Substitutions in a minibinder against human B9 domain-containing protein 2

The target was the C2 B9-type domain of human B9 domain-containing protein 2, a component of the transition zone at the base of cilia. The site lay mainly on the strands near the two ends of the domain's sequence and on the loops around them.

Target sequence: AEVHVIGQIIGASGFSESSLFCKWGIHTGAAWKLLSGVREGQTQVDTPQIGDMAYWSHPIDLHFATKGLQGWPRLHFQVWSQDSFGRCQLAGYGFCHVPSSPGTHQLACPTWRPLGS

Starting binder, 83 residues: MNPPDPNAPEVKFDIELYVKISDELLKAMADHKAELIAEEEGVDLKLVREKLGKIPFYRYRSKKLIVDIWFEDGKMQVEIRPA

Backbone model:
Amino acid sequence: AEVHVIGQIIGASGFSESSLFCKWGIHTGAAWKLLSGVREGQTQVDTPQIGDMAYWSHPIDLHFATKGLQGWPRLHFQVWSQDSFGRCQLAGYGFCHVPSSPGTHQLACPTWRPLGS
Amino acid sequence: MNPPDPNAPEVKFDIELYVKISDELLKAMADHKAELIAEEEGVDLKLVREKLGKIPFYRYRSKKLIVDIWFEDGKMQVEIRPA
Repeated sequence: AEVHVIGQIIGASGFSESSLFCKWGIHTGAAWKLLSGVREGQTQVDTPQIGDMAYWSHPIDLHFATKGLQGWPRLHFQVWSQDSFGRCQLAGYGFCHVPSSPGTHQLACPTWRPLGS
Repeated sequence: MNPPDPNAPEVKFDIELYVKISDELLKAMADHKAELIAEEEGVDLKLVREKLGKIPFYRYRSKKLIVDIWFEDGKMQVEIRPA
């Protein structure tokens, strides 16, 4: 059985930091094999111009084989900020499952900030 | 990793995905849903399939359309009707 996941990480909102990028990856269970694509990536830096929305439009193009339903693909991501000195700090993290329904989906995955940074 | 701070400003990712799922896997998902219904309702799985006929494992609903997808006898069925 196969699953194709094609789309983009459009962006993120709600961060107060000025220069943001995203590191992402995909986790699957043992019955899942990646046939094409990459398991992880990193967006370019974006500085929100109006409001608090960073825009990356980062492509996702993954093709899996699987033997069953267990271990359904889950996107994980980290939002990083970069200060004027080039230093990077983790600003947030989150995850959400790839939808288990065919078709086009708009996802607003919850993200939360690390404590005690 | 700590759970979200309920007092923190809401932070959201915006992701657009198109998902294509092979018919074999869609059948497995429909079977799994029927199994969950049989277990939750305390009824025999065969009865769930026979008496309910169309147990959609996926329902798309818009202002104009409802699209139901289910399996019967191992074959994918699709029904489209007005909302």

Every structure and binding outcome described here was computed rather than measured. Each mutant was made from the baseline, meaning the best design at that point. The first baseline was the starting binder, which could not be placed on the target with confidence.

As a result of I21M, predicted affinity held. The substitution put flexible methionine in place of branched isoleucine in the binder's first strand. Neither version had a reliable position on the target, so there were no contacts to compare, and the baseline stayed.

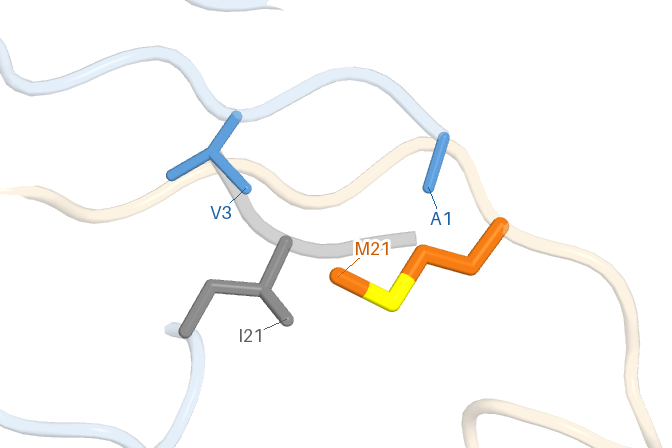
I21M near target Ala1 and Val3, with the old binder laid onto the new pose, the old side chain gray, the new one orange and target residues blue. Dashes in these pictures mark polar contacts in a single prediction; a bond that most other predictions lack is treated as absent in the text.

When F13I, E16Y and K20P were introduced together, predicted binding held steady. All lay in the first strand, where they removed a ring, replaced an acid with an aromatic residue and added a proline, which generally suits strand pairing poorly. The binding mode remained uncertain, and the set was dropped.

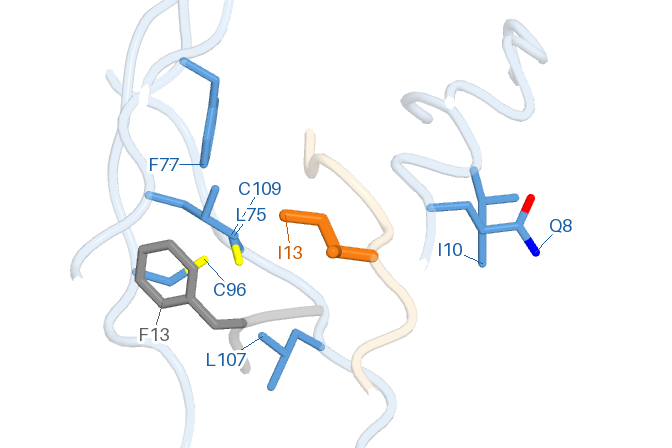
F13I near target Ile10, Leu75, Phe77 and Leu107, with the old binder laid onto the new pose.

What L17F produced was essentially unaltered predicted binding. A larger, aromatic side chain in the middle of the first strand still left the binder without a dependable placement. Leucine was retained.

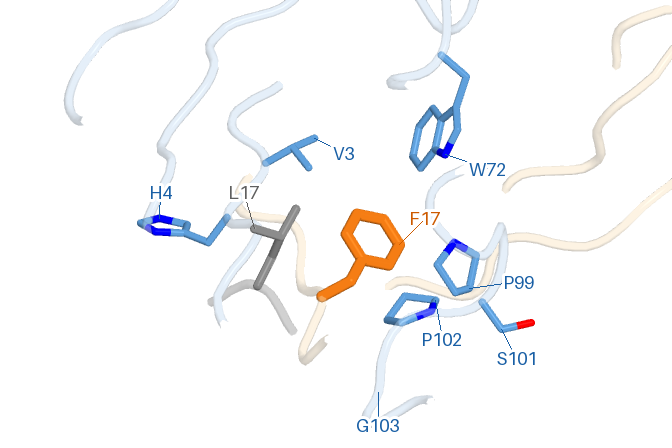
L17F near target Val3, Trp72, Pro99 and Pro102, with the old binder superimposed on the new pose.

With Y18I and S22H in place, the binder was predicted to match the baseline. Isoleucine generally favors strands, but adding it to the first strand, along with a histidine in the following loop, did not resolve the complex. Neither was kept.

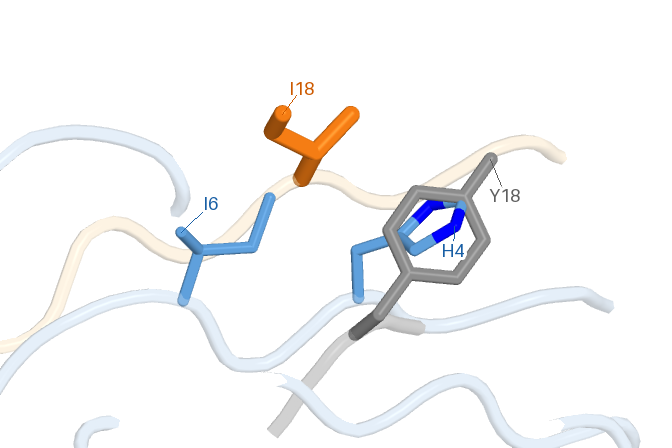
Y18I beside target His4 and Ile6, with the old binder laid onto the new pose.

The modelled interaction of the mutant carrying V11R and I15L gained strength over the baseline. The binder now had a well-defined position. Its Arg11, in the loop before the first strand, lay against target Gly14, Phe15 and Arg113, paired backbones with target Thr111 and hydrogen-bonded to the backbone of target Ala91. Binder Leu15 paired with target Leu107 and nestled among the side chains of target Ile9, Phe77 and Leu107.

Arginine's reach and leucine's fit to a hydrophobic patch could each have helped to settle the strand, despite the like charge of target Arg113 nearby. Their contributions could not be separated, and both entered the baseline.

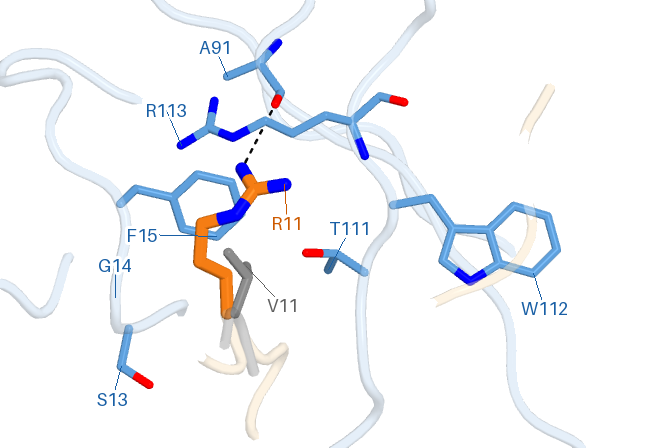
V11R among target Gly14, Phe15, Ala91, Thr111 and Arg113.

As a result of L15H, computed affinity stayed about level. Histidine preserved the backbone pairing with target Leu107 but exchanged target Ile9 and Phe77 for Leu75 and Cys109, while binder Phe13 also reached target Leu75. The intact pairing and rearranged packing may have offset the more polar side chain. The baseline kept Leu15.

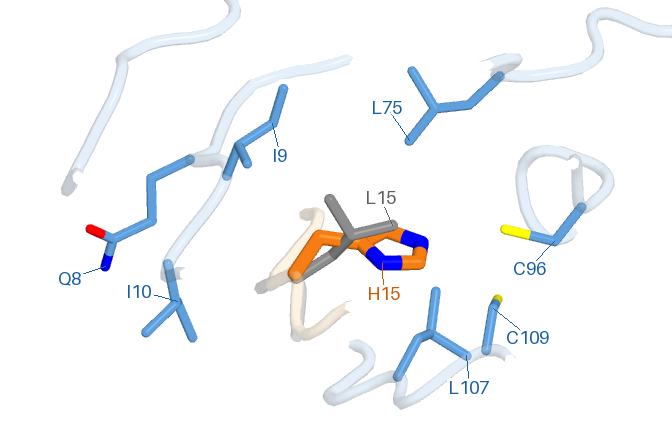
L15H with target Ile9, Leu75, Leu107 and Cys109.

When V19I was introduced, modelled binding held steady. Binder Val19, in the first strand, had touched target Pro99 and His105 and paired with the backbone of target Gly103. Isoleucine did the same and also reached target Val5, Ser101 and Pro102, but binder Arg11 lost its backbone pairing with target Thr111. There seemed to be room for the extra carbon without any net benefit, and valine stayed.

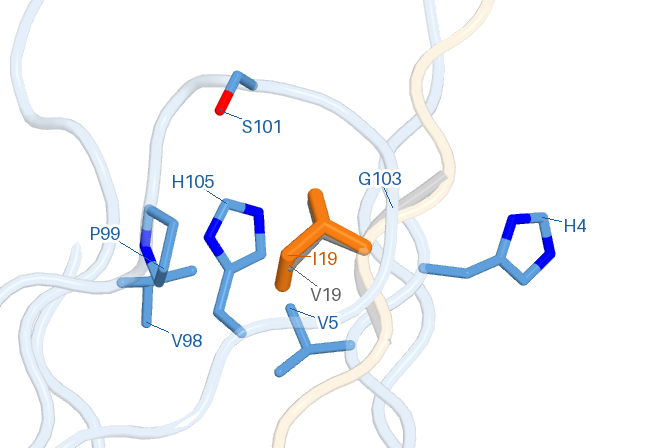
V19I with target Val5, Pro99, Ser101, Gly103 and His105.

What V19K and P82N produced together was far weaker predicted binding. Binder Val19 had rested against target Pro99 and His105, and binder Pro82, in the fifth strand, against target His97. The mutant could no longer be placed reliably. Forcing a charge into a spot that accepted valine and isoleucine was a plausible cause, although losing the proline might also have mattered. Both substitutions were discarded.

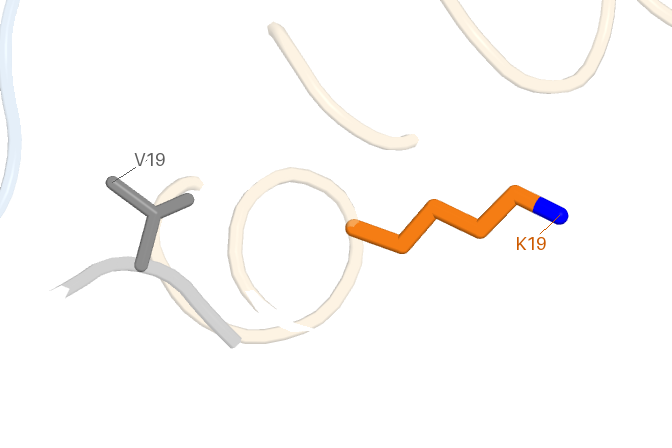
V19K with the old binder laid onto the new pose and no target residue near enough to draw.

With L17T in place, the binder was predicted to underperform the baseline. Leu17, midway along the binder's first strand, had contacted target Val5 and Ile60 while pairing with target His105. With the shorter, branched and polar threonine, the complex became uncertain, leaving no contacts to show which property was responsible. Leucine stayed.

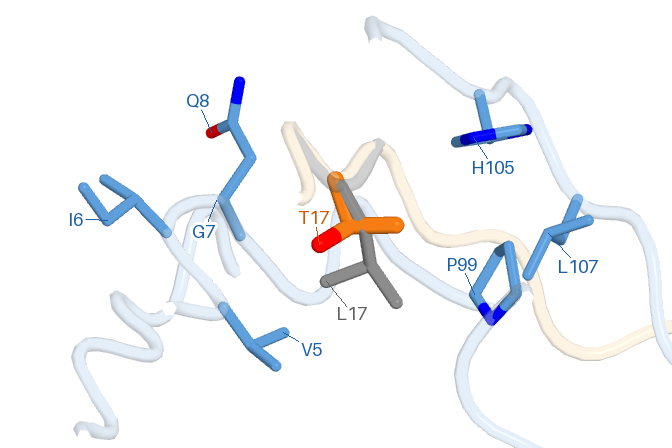
L17T near target Val5, Pro99, His105 and Leu107.

The predicted interaction of the F13V mutant gained strength over the baseline. Binder Phe13 had extended from the first strand to target Cys22, Phe77, Val79 and Thr111. Valine touched only Phe77 of these and kept the backbone pairing with target Cys109. Nearby, binder Asp14 gained a hydrogen bond to target Ser13 and binder Leu17 reached target Leu107, although binder Leu15 left target Ile9. A compact residue suited to strands may have let this stretch seat better, even with less packing of its own. The similar F13I had been tried only alongside other substitutions in a binder with no settled position. F13V was carried forward.

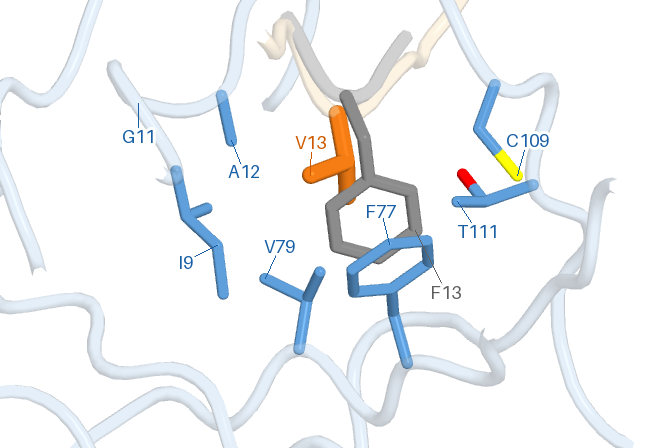
F13V with target Phe77, Val79, Cys109 and Thr111.

As a result of A28M, predicted affinity increased slightly. Ala28, in the binder's first helix, had only grazed target Leu69, and methionine extended that light contact to target Lys67 and Gly68. Binder Tyr18 also met target Ile6, while binder Ile21 lost target Val3. The small gain was consistent with a longer side chain just reaching a target loop. Met28 joined the baseline.

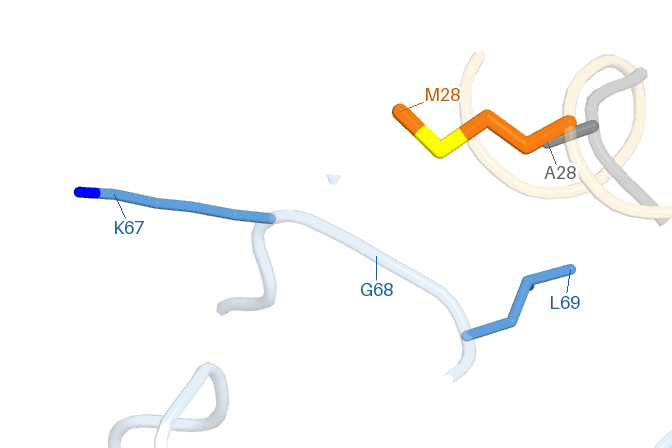
A28M beside target Lys67, Gly68 and Leu69.

When A8F, D14Y, I21M and K75E were introduced, predicted binding improved. In the binder's first strand, Tyr14 kept the aspartate's backbone pairing with target Ile10 and Gly11, its hydrogen bond to target Ser13 and its contact with target Met53, and added packing against target Ala12, Ser13 and Ala108. Binder Met21 touched target Trp72, Ser100, Ser101 and Pro102, just as isoleucine had. Binder Phe8, in a loop, made no lasting contact, and binder Glu75, in the fifth strand, brushed target Ser101 where lysine had made none.

Tyrosine offered the most visible explanation, since its ring could cover more surface while the residue still hydrogen-bonded, but no mutant isolated it. Contacts also shifted along the binder's first helix, toward target Ala1 and away from target Thr66. All four substitutions were kept.

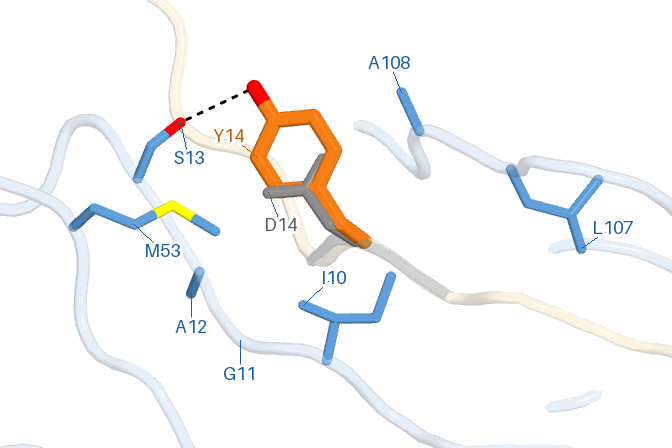
D14Y among target Ile10, Gly11, Ala12, Ser13, Met53 and Ala108.

With L26I, D44K and G74S in place, the binder was predicted to outbind the baseline. Binder Gly74, in a loop, had hydrogen-bonded through its backbone to target Ser101. Serine kept that bond, lay against target Gly103 and offered its hydroxyl to the backbone of target Thr104. In the binder's first helix, Ile26 touched target Pro102 more lightly than leucine had, and binder loop position 44 had no lasting contact before or after. A small polar side chain meeting exposed backbone was a plausible source of the gain, though it was not tested alone. All three went forward.

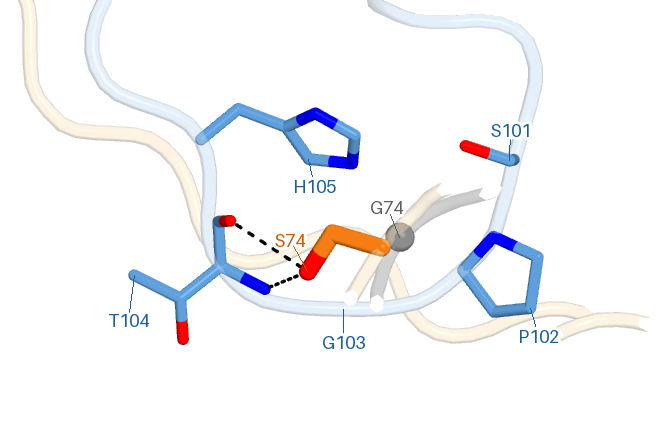
G74S beside target Ser101, Pro102, Gly103 and Thr104.

The modelled interaction of the K20I mutant kept the strength of the baseline. Both residues paired the binder's first strand with the backbone of target His4. Isoleucine added side-chain contact with that histidine, and the binder's N-terminus picked up contacts around target Leu115. The contacts did not explain why these additions brought no benefit. Lys20 stayed.

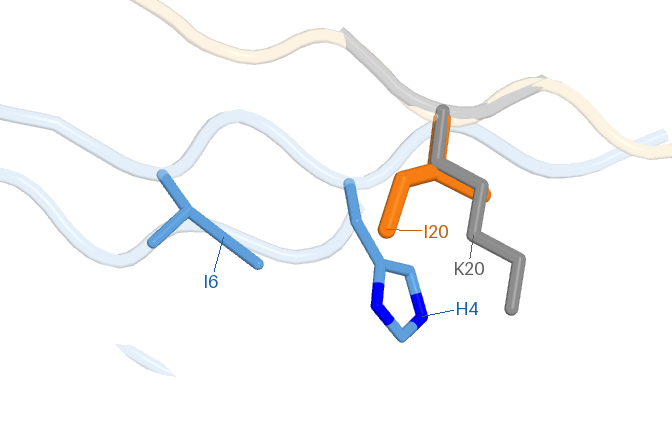
K20I beside target His4 and Ile6.

As a result of K12G and L52Y, expected affinity held. At the start of the binder's first strand, glycine lost the lysine's contact with target Cys109 but preserved backbone pairing with target Ser13. Binder loop position 52 had no consistent target contact in either form. Binder Tyr14 lost its hydrogen bond to target Ser13, while binder Pro4 and Pro6 gained contacts with target Trp112, perhaps in compensation. The pair was not adopted.

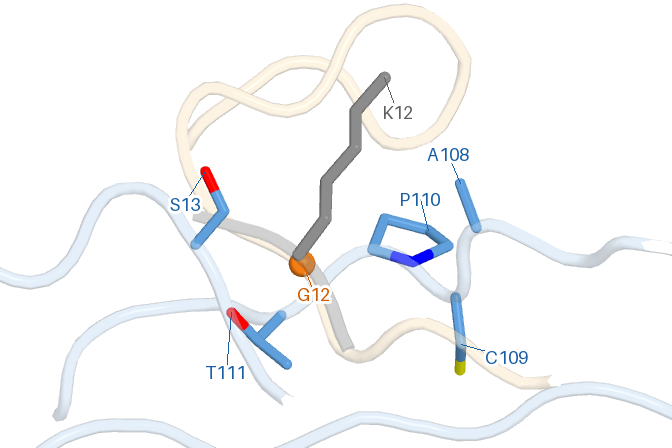
K12G with target Ser13, Ala108, Cys109 and Pro110.

When R11K, E16R and L36E were introduced, computed binding held steady. Binder Lys11 kept the backbone bonds to target Thr111 and the packing against target Gly14 and Phe15, while shedding both the contact and the close like charge with target Arg113. In the first strand, binder Arg16 still paired with target Gln8 and touched target Gln106, but traded the glutamate's hydrogen bond to the latter for contact with target Ile10. Position 36, in the binder's first helix, stayed out of the interface. Gains and losses may have cancelled, and the baseline stood.

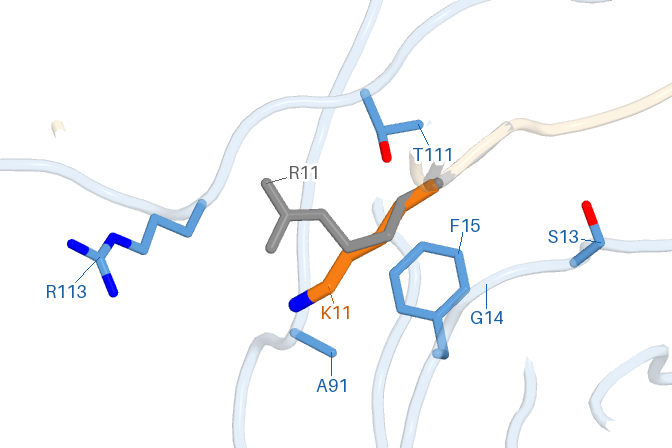
R11K with target Gly14, Phe15, Thr111 and Arg113.

What L25E produced was slightly weaker predicted binding. Leu25, in the binder's first helix, had lain against target Ala1 and Trp72. Glutamate kept both and added target Val3, but hydrogen bonds from binder Glu24 to target Ala1 and from binder Ser74 to target Ser101 disappeared. A carboxylate probably suited this largely nonpolar patch less well than leucine. The substitution was dropped.

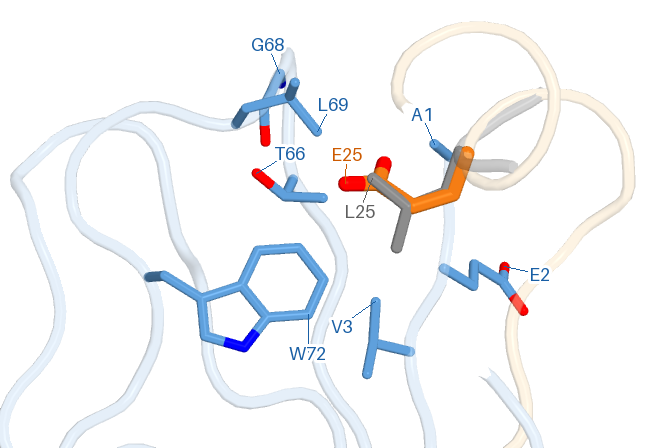
L25E near target Ala1, Val3, Leu69 and Trp72.

What L17N produced was about the same predicted binding as the baseline. Asparagine kept the first strand's pairing with target His105 and the contact with target Val5, but lost target Ile60 and Leu107. Elsewhere, binder Glu10 gained backbone pairing with target Gly14. Since a small polar residue was tolerated here, polarity alone seemed unlikely to explain the earlier L17T result. Threonine's branching might have mattered, or the intervening substitutions might have made the interface more forgiving. Leu17 was retained.

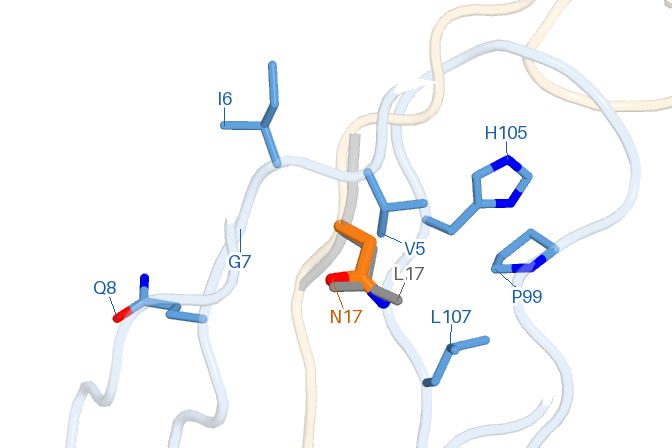
L17N near target Val5, Pro99, His105 and Leu107.

With M29I in place, the binder was predicted to outbind the baseline. Met29, in the binder's first helix, had touched target Leu69, Trp72 and Ser100. Isoleucine touched only the tryptophan, while binder Ile26 settled more firmly against target Pro102. The shorter, less flexible side chain may have let the helix sit better, although the contacts explained the gain only in part. M29I was kept.

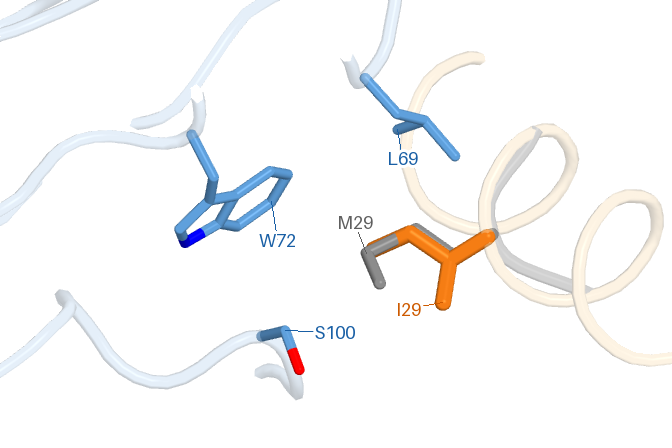
M29I with target Leu69, Trp72 and Ser100.

That mutant was the best design overall, with a confidently modelled interface and far better predicted binding than the starting binder. It carried A8F, V11R, F13V, D14Y, I15L, I21M, L26I, A28M, M29I, D44K, G74S and K75E.

Final sequence: MNPPDPNFPERKVYLELYVKMSDELIKMIADHKAELIAEEEGVKLKLVREKLGKIPFYRYRSKKLIVDIWFEDSEMQVEIRPA

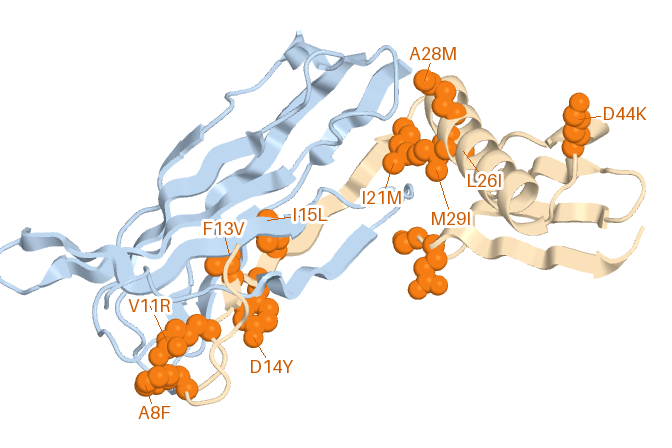
The whole final complex, with the target pale blue, the binder pale orange and side chains that differ from the start as orange spheres.

Taken together, the predictions favored a binder whose residues 11 to 22 paired backbones with the target along both edges, one following target Glu2 to Ser13 and the other target Gly103 to Thr111. Along this stretch, moderately sized aliphatic residues, binder Val13, Leu15, Leu17 and Val19, met a hydrophobic surface that included target Val5, Ile9, Ile60, Phe77, Pro99 and Leu107. Valine was preferred to phenylalanine at position 13, while His15, Asn17 and Ile19 were each tolerated without gain. Binder Arg11 arrived with Leu15 when the pose first became clear, and Tyr14 came in another favored group, suggesting a long side chain at 11 and a hydrogen-bonding aromatic at 14. Binder positions 12, 16 and 20 accepted quite different side chains with their backbone pairing intact.

Beyond the strand, the predictions favored nonpolar binder residues facing target Leu69, Trp72 and Pro102, namely Met21, Leu25, Ile26, a long methionine at 28 and a compact isoleucine at 29. A small hydrogen-bond donor at binder position 74 appeared to suit the backbone of target Thr104. They disfavored threonine at binder position 17, glutamate at 25 slightly, and lysine at 19 combined with asparagine at 82 most of all. Extra contact alone was a poor guide, since V19I and K20I touched more of the target to no advantage, whereas the side chains introduced by F13V and M29I touched less and improved predicted binding.